# Substitutions in a minibinder against ribonuclease Fl1

The target is extracellular guanyl-specific ribonuclease Fl1 from Gibberella baccata.

Target sequence: EASTCGSTPYSASQVRAAANAACQYYQSDDTAGSTTYPHTYNNYEGFDFAVNGPYQEFPIRTGGVYSGGSPGADRVIINTSCQYAGAITHTGASGNNFVGCSNST

Starting binder: ESNAEILLRELKAFGKESKEKGLSVKEFFKPFVKFVNRFAERMIKRDPSFHSSAFYDHIDNYIAKHGVTYFLNKLKNGEITTDDVLELMGLR

Predicted starting complex, target first:
């Protein structure tokens, strides 16, 4: 439930808060501020998530729940039933690709 | 027709429509997000290897770099160029 993306640790509560925000925006047909988040994540990288898609991606940041501005490198993934799928990051990946974040367990 | 050529044409049409409707910058952004979502969905169906996350990242980075007001005014005024579209698609 907690995750580390690159060298950035996120507590279980930070992950949960980001996933809940993503769900609330998705269910309201809205996005954070003047951004495109959340939006459909098509799982191009082929992650083997325990929950089925379709998926939505939403930034996770250390300074509080993402509300606009630069999305940074790190994302939480939920499905369209608002189940948490995992955390992914550009950190350590080539180009615009993602790699999975590490779980604390 | 390349994905960049399609995007340029459709962005120009979208901006023209918004100008004709008299939309303010604030009123314009939500329809713009829906336009982006529809374009991405069509590109995924057209080419299953289309990397939609990269496309969204490039759009948000463009907006963060130049400003949302700058971008939306440029769309509304028909001033979007091929170079803008290449940056929006991560090809520049």
């Amino acid at each position: 439930e907690a995750s580390t993306c690159g060298s950035t640790p996120y507590s279980a509560s930070q992950v949960r808060a980001a996933a809940n925000a993503a769900c609330q925006y998705y269910q309201s047909d809205d996005t954070a501020g003047s951004t495109t988040y959340p939006h459909t994540y098509n799982n191009y990288e082929g992650f083997d998530f325990a929950v089925n898609g379709p998926y939505q991606e939403f930034p996770i940041r250390t300074g509080g729940v993402y509300s606009g501005g630069s999305p940074g490198a790190d994302r939480v993934i939920i499905n369209t039933s608002c189940q948490y799928a995992g955390a992914i990051t550009h950190t350590g990946a080539s180009g615009n690709n993602f790699v999975g974040c590490s779980n604390s367990t | 027709e390349s994905n960049a050529e399609i995007l340029l044409r459709e962005l120009k049409a979208f901006g023209k429509e918004s100008k004709e409707k008299g939309l303010s910058v604030k009123e314009f952004f939500k329809p713009f997000v829906k336009f982006v979502n529809r374009f991405a969905e069509r590109m995924i169906k057209r080419d299953p290897s289309f990397h939609s996350s990269a496309f969204y990242d490039h759009i948000d980075n463009y907006i963060a770099k130049h400003g949302v007001t700058y971008f939306l005014n440029k769309l509304k005024n028909g001033e979007i160029t091929t170079d803008d579209v290449l940056e929006l698609m991560g090809l520049r």

Every structure and binding outcome here is a computational prediction, not a measurement.

## p.Asn3Pro + p.Pro31Ala + p.Arg38Lys + p.His51Asn

Problem: How do these substitutions affect target recognition?

Solution: Predicted recognition is essentially unchanged, so the starting binder remains the current lead. In the binder's loop, Asn51 keeps histidine's packing against target Tyr44 but loses hydrogen bonds to target Glu45 and Asn97. The other substituted positions make no stable contact.

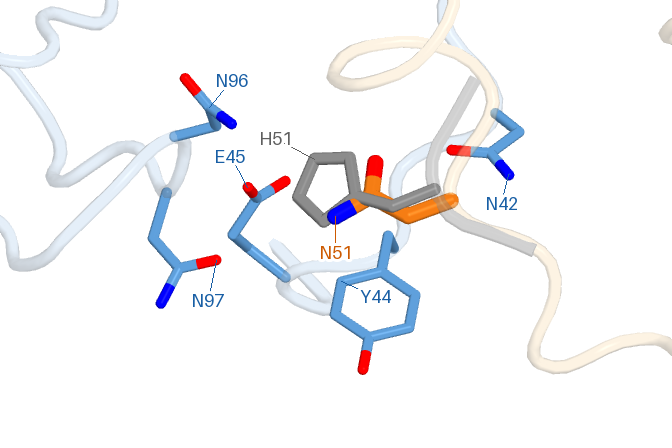
p.His51Asn near target Tyr44, Glu45 and Asn97, with the old side chain gray, the new orange and target residues blue. These views use one predicted model apiece and draw its polar contacts as dashes; the text goes by what most predictions agree on, which may be fewer bonds.

## p.His51Arg + p.Thr69Val

Problem: What binding outcome is expected relative to the current lead?

Solution: Likely slightly improved, and this mutant becomes the lead. Binder Arg51 still rests against target Tyr44 and hydrogen-bonds to it instead of target Glu45 and Asn97. Arginine's reach may help, but binder Val69, though off the interface, could also contribute.

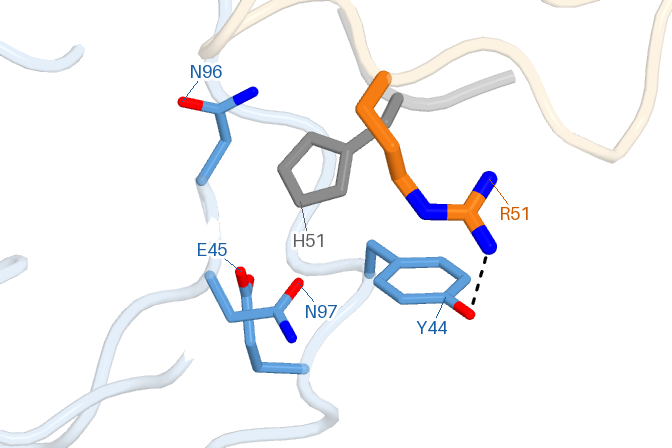
p.His51Arg near target Tyr44, Glu45 and Asn97.

## p.Leu8Ala + p.Ser53Thr

Problem: Is this mutant better, worse or the same?

Solution: Worse, by prediction. In binder helix 3, Thr53 retains packing against target Phe98 but loses serine's hydrogen bond to target Glu57. Binder Asp57 also loses its salt bridge to target Arg75 and hydrogen bond to target His90. Binder position 8 makes no stable contact.

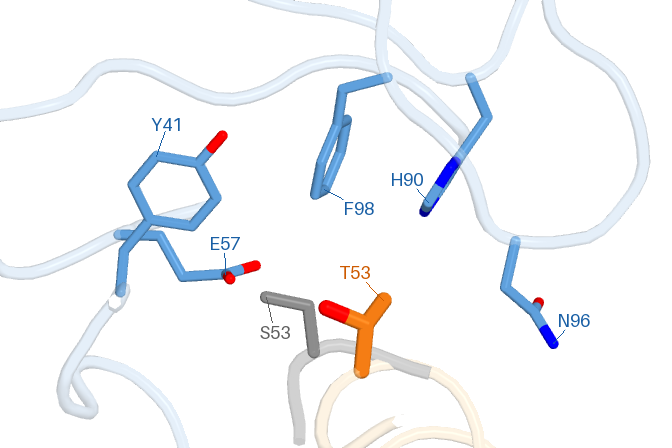
p.Ser53Thr near target Glu57, His90 and Phe98.

## p.Ser52Tyr + p.Ala64His + p.Val68Ser

Problem: Is this a gain-of-binding mutant?

Solution: No, predicted binding falls sharply. In the lead, binder Ser52 grazes target Thr40 and Asn42, while binder Ala64 and Val68 lie against target Gly69 and Ser34, respectively. The mutant cannot be placed reliably, so crowding or lost packing is only a guess.

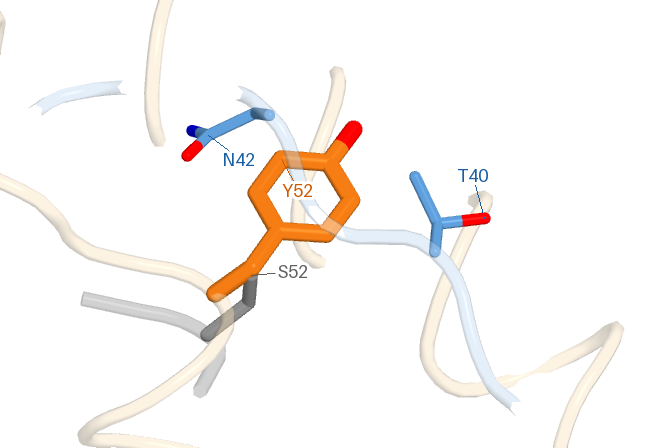
p.Ser52Tyr near target Thr40 and Asn42.

## p.Ser53Trp + p.Asp57Tyr + p.Asp60Tyr + p.Asn61Phe

Problem: What happens to recognition with these aromatic residues?

Solution: Predicted recognition suffers greatly, with no dependable binding mode. The original side chains hydrogen-bond to target Glu57, Tyr37, His90, Thr36 and Ser70, and binder Asp57 pairs with target Arg75. Bulky rings probably fit this polar network poorly.

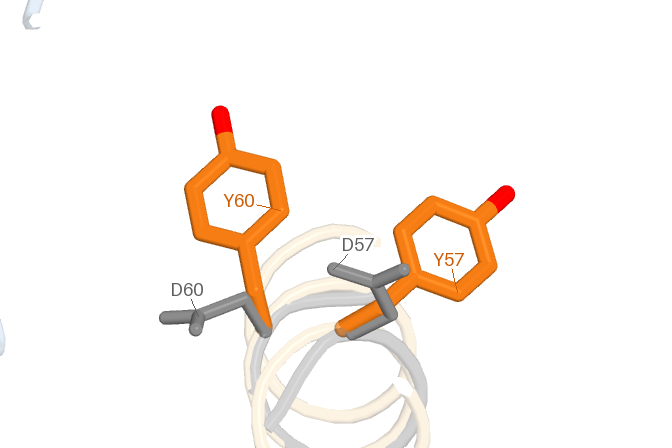
p.Asp60Tyr and p.Asp57Tyr, with the old binder laid onto the new pose.

## p.Leu8Ala + p.Ser53Thr + p.His66Tyr

Problem: How is binding expected to compare with the current lead's?

Solution: Likely comparable, so the lead stays. Here binder Thr53 keeps both the hydrogen bond to target Glu57 and the packing against target Phe98. Only p.His66Tyr separates this from the earlier threonine mutant, yet it makes no stable contact that explains the difference.

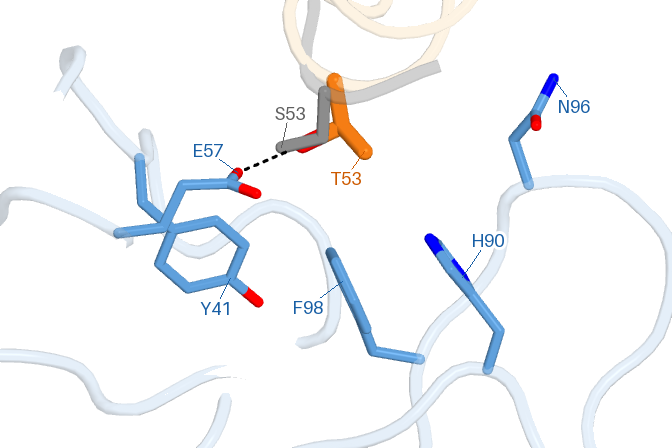
p.Ser53Thr near target Glu57 and Phe98.

## p.Lys21Leu + p.Arg46Phe + p.Ser49Phe + p.Asn73Asp

Problem: Does this mutant fare better, worse or the same?

Solution: It is predicted to fare worse. None of the replaced residues steadily touches the target, and binder Phe49 only brushes target Asn96. Binder Lys30 loses a hydrogen bond to target Asp29, while binder Lys26 gains polar contacts. These shifts do not explain the decline.

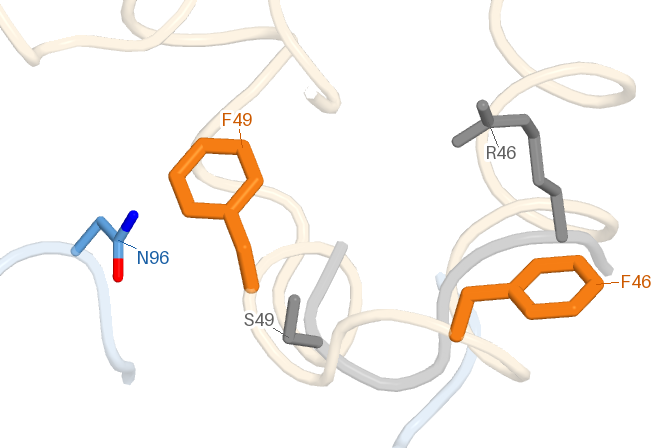
p.Ser49Phe and p.Arg46Phe, with target Asn96.

## p.Lys30His + p.Tyr56Lys + p.Asp57Gln + p.Val68Lys

Problem: Does this combination gain binding?

Solution: No, modelled binding drops steeply, and placement is uncertain. The substitutions remove the binder's Tyr56 ring from target Thr36 and His39, its Asp57 charge from target Arg75, and its compact Val68 from target Ser34. Long, charged lysines may pack poorly, but no cause is isolated.

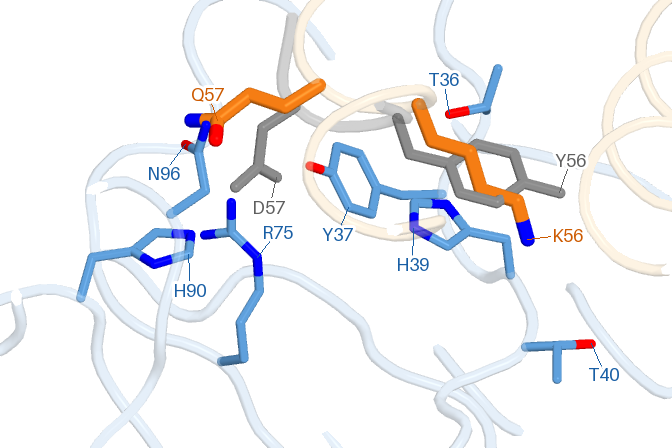
p.Asp57Gln and p.Tyr56Lys near target Thr36, His39 and Arg75.

## p.Val33Ala + p.Ser52Tyr + p.Tyr56Met

Problem: How does recognition respond to these substitutions?

Solution: It is predicted to suffer badly, leaving no trustworthy complex. Binder Val33 and Ser52 touch the target only lightly in the lead. Flexible methionine may not reproduce tyrosine's flat packing against target Thr36 and His39, or binder Tyr52 may be too large.

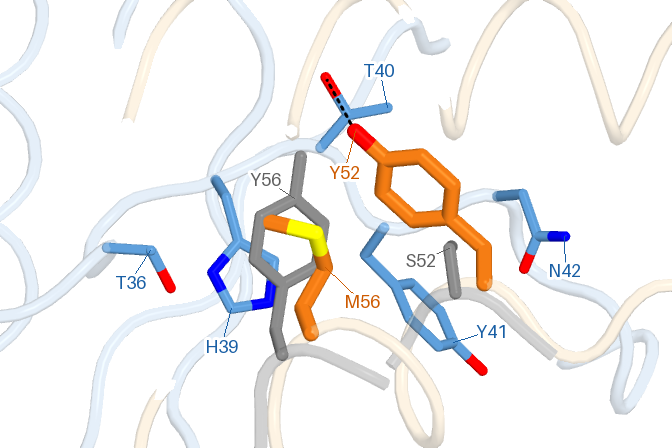
p.Ser52Tyr and p.Tyr56Met near target Thr36, His39 and Asn42.

## p.Asn37Gln + p.Ser53Asp + p.Leu72Phe

Problem: What is the expected outcome against the current lead?

Solution: Likely comparable, and the lead is retained. Binder Asp53 still meets target Phe98 but trades serine's hydrogen bond for a place near the like charges of target Glu45 and Glu57. A new hydrogen bond from binder Ser52 to target Asn42 may compensate.

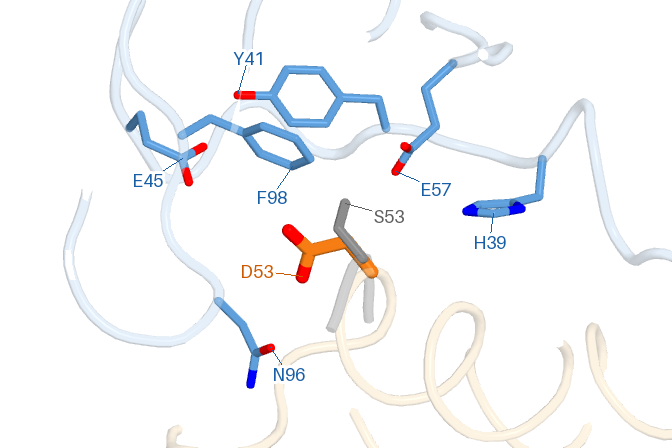
p.Ser53Asp near target Glu45, Glu57 and Phe98.

## p.Pro31Ala + p.Arg51Asn + p.Ile63Ala

Problem: Is binding better, worse or the same?

Solution: Worse in the model, despite new contacts with target Asp30 and Asn42. Binder Asn51 stays against target Tyr44 without arginine's hydrogen bond, and binder Ala63 loses isoleucine's faint touch on target Ser34. Either shortening might contribute.

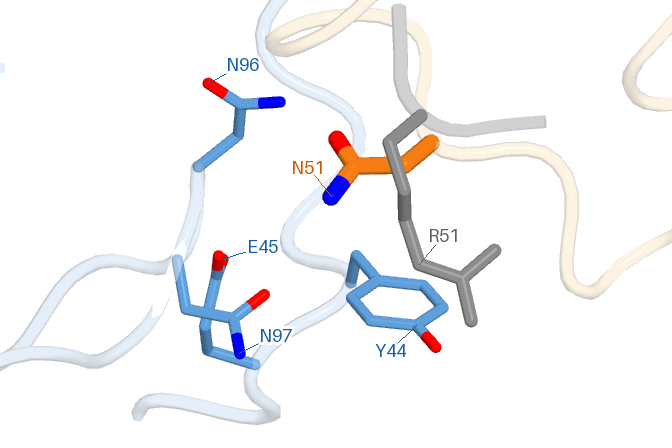
p.Arg51Asn near target Tyr44 and Glu45.

## p.Ser53Val + p.Tyr56Leu

Problem: Should this pair count as a gain of binding?

Solution: No, a large loss is predicted, with no reliable docking. Valine lacks the hydroxyl that bonds to target Glu57, and leucine lacks the ring that meets target Thr36 and His39. Since binder Asp53 is tolerated without that bond, the ring may matter more.

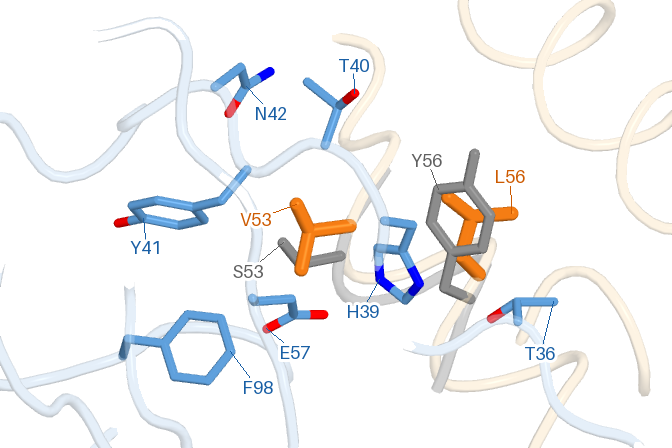
p.Ser53Val and p.Tyr56Leu near target Thr36, His39 and Glu57.

## p.Phe28Gln + p.His58Ala + p.His66Tyr + p.Thr82Ser

Problem: What do these substitutions do to recognition?

Solution: Predicted recognition improves, making this the current lead. Binder Ala58 gives up histidine's hydrogen bond to target Asn96, which therefore seems dispensable. The other three positions have no stable target contact before or after, so the gain is unexplained.

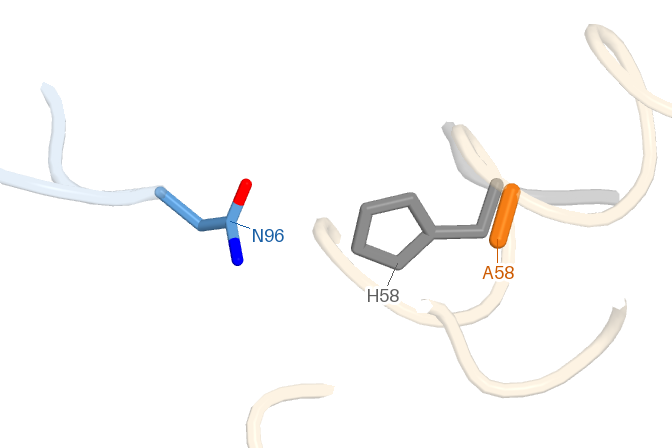
p.His58Ala near target Asn96.

## p.Ala40Val + p.Ser49Lys + p.Ser53Thr

Problem: What is expected of binding relative to the new lead?

Solution: Likely impaired. Binder Thr53 touches target Phe98 but misses the hydrogen bond to target Glu57, and binder Asp60 loses packing against target Thr35. These losses may outweigh a new bond from binder Asp57 to target Asn96. Binder positions 40 and 49 make no lasting contact.

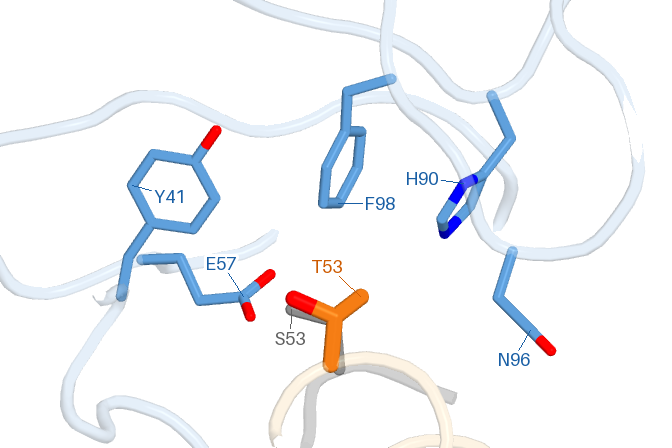
p.Ser53Thr near target Glu57, Asn96 and Phe98.

## p.Val33Ser + p.Ser53Tyr + p.Asp57Val + p.Asp60Ser

Problem: Is this mutant better than, worse than or level with the lead?

Solution: Far worse by prediction, with no credible placement. It removes the aspartates that bond to target Thr36, Tyr37, Arg75 and His90, and enlarges the binder residue beside target Phe98. Lost polar bonds and crowding are both plausible causes.

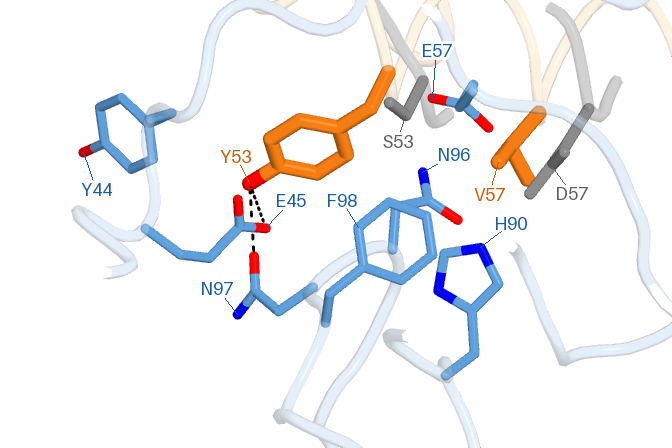
p.Ser53Tyr and p.Asp57Val, with target Glu57, His90 and Phe98.

## p.Ile44Lys + p.Val68Ile

Problem: Do these substitutions bring a gain in binding?

Solution: No, computed binding declines. Binder Lys44, in helix 2, turns a glancing contact with target Asn42 into packing and a hydrogen bond, while binder Ile68 still meets target Ser34. Binder Arg51 switches its hydrogen bond from target Asn97 to target Tyr44. No clear cause emerges.

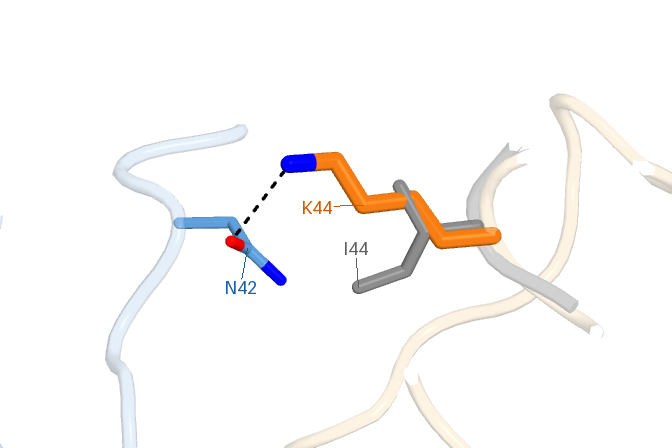
p.Ile44Lys near target Asn42.

## p.Pro31Ala + p.Ser49Lys + p.Ser53Thr

Problem: How does this combination affect recognition?

Solution: Predicted recognition improves slightly, and the mutant becomes the lead. Binder Thr53 keeps serine's contacts with target Glu57 and Phe98, while binder Ala31 and Lys49 make no stable contact. Binder Ser52 gains a hydrogen bond to target Asn42, and binder Asp57 exchanges target Arg75 and His90 for target Asn96. No single substitution can take the credit.

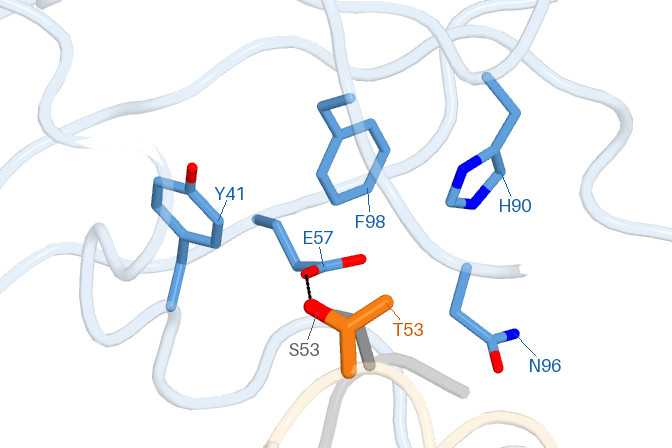
p.Ser53Thr near target Glu57, Asn96 and Phe98.

## The resulting design

The best design carries p.Phe28Gln + p.Pro31Ala + p.Ser49Lys + p.His51Arg + p.Ser53Thr + p.His58Ala + p.His66Tyr + p.Thr69Val + p.Thr82Ser. It is predicted to bind far better than the starting binder, with moderate confidence in its interface.

Final sequence: ESNAEILLRELKAFGKESKEKGLSVKEQFKAFVKFVNRFAERMIKRDPKFRSTAFYDAIDNYIAKYGVVYFLNKLKNGEITSDDVLELMGLR

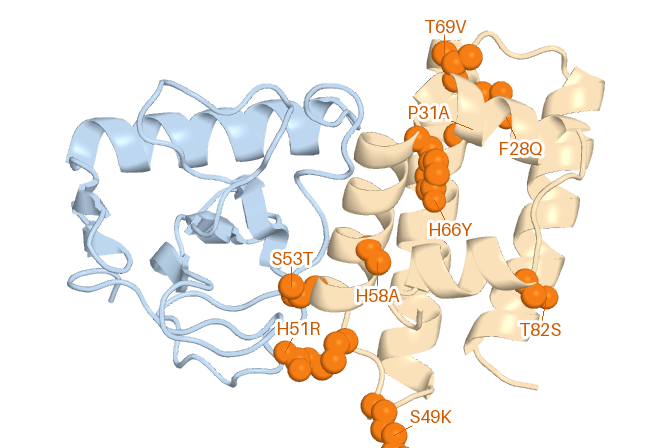
The final complex, with the target pale blue, the binder pale orange and side chains that differ from the start as orange spheres.

## What this target wants from a binder

The predictions favor an interface built on binder helix 3: aromatic Tyr56 against target Thr36 and His39, and aspartates at binder positions 57 and 60 hydrogen-bonding to target Tyr37 and Thr36. They also favor small polar residues at binder positions 52 and 53, where Thr53 fares best when it keeps its bond to target Glu57.

Around this core, binder Arg51 reaches target Tyr44, Glu45 and Asn97, hydrophobic binder Phe29 and Val68 cover target Ser34, and binder Lys34 pairs with target Asp29.

The predictions disfavor large rings at binder positions 52 and 53 and replacement of binder Tyr56, Asp57, Asp60 or Val68, although all this evidence comes from combined substitutions. Extra contacts alone do not ensure better predicted binding.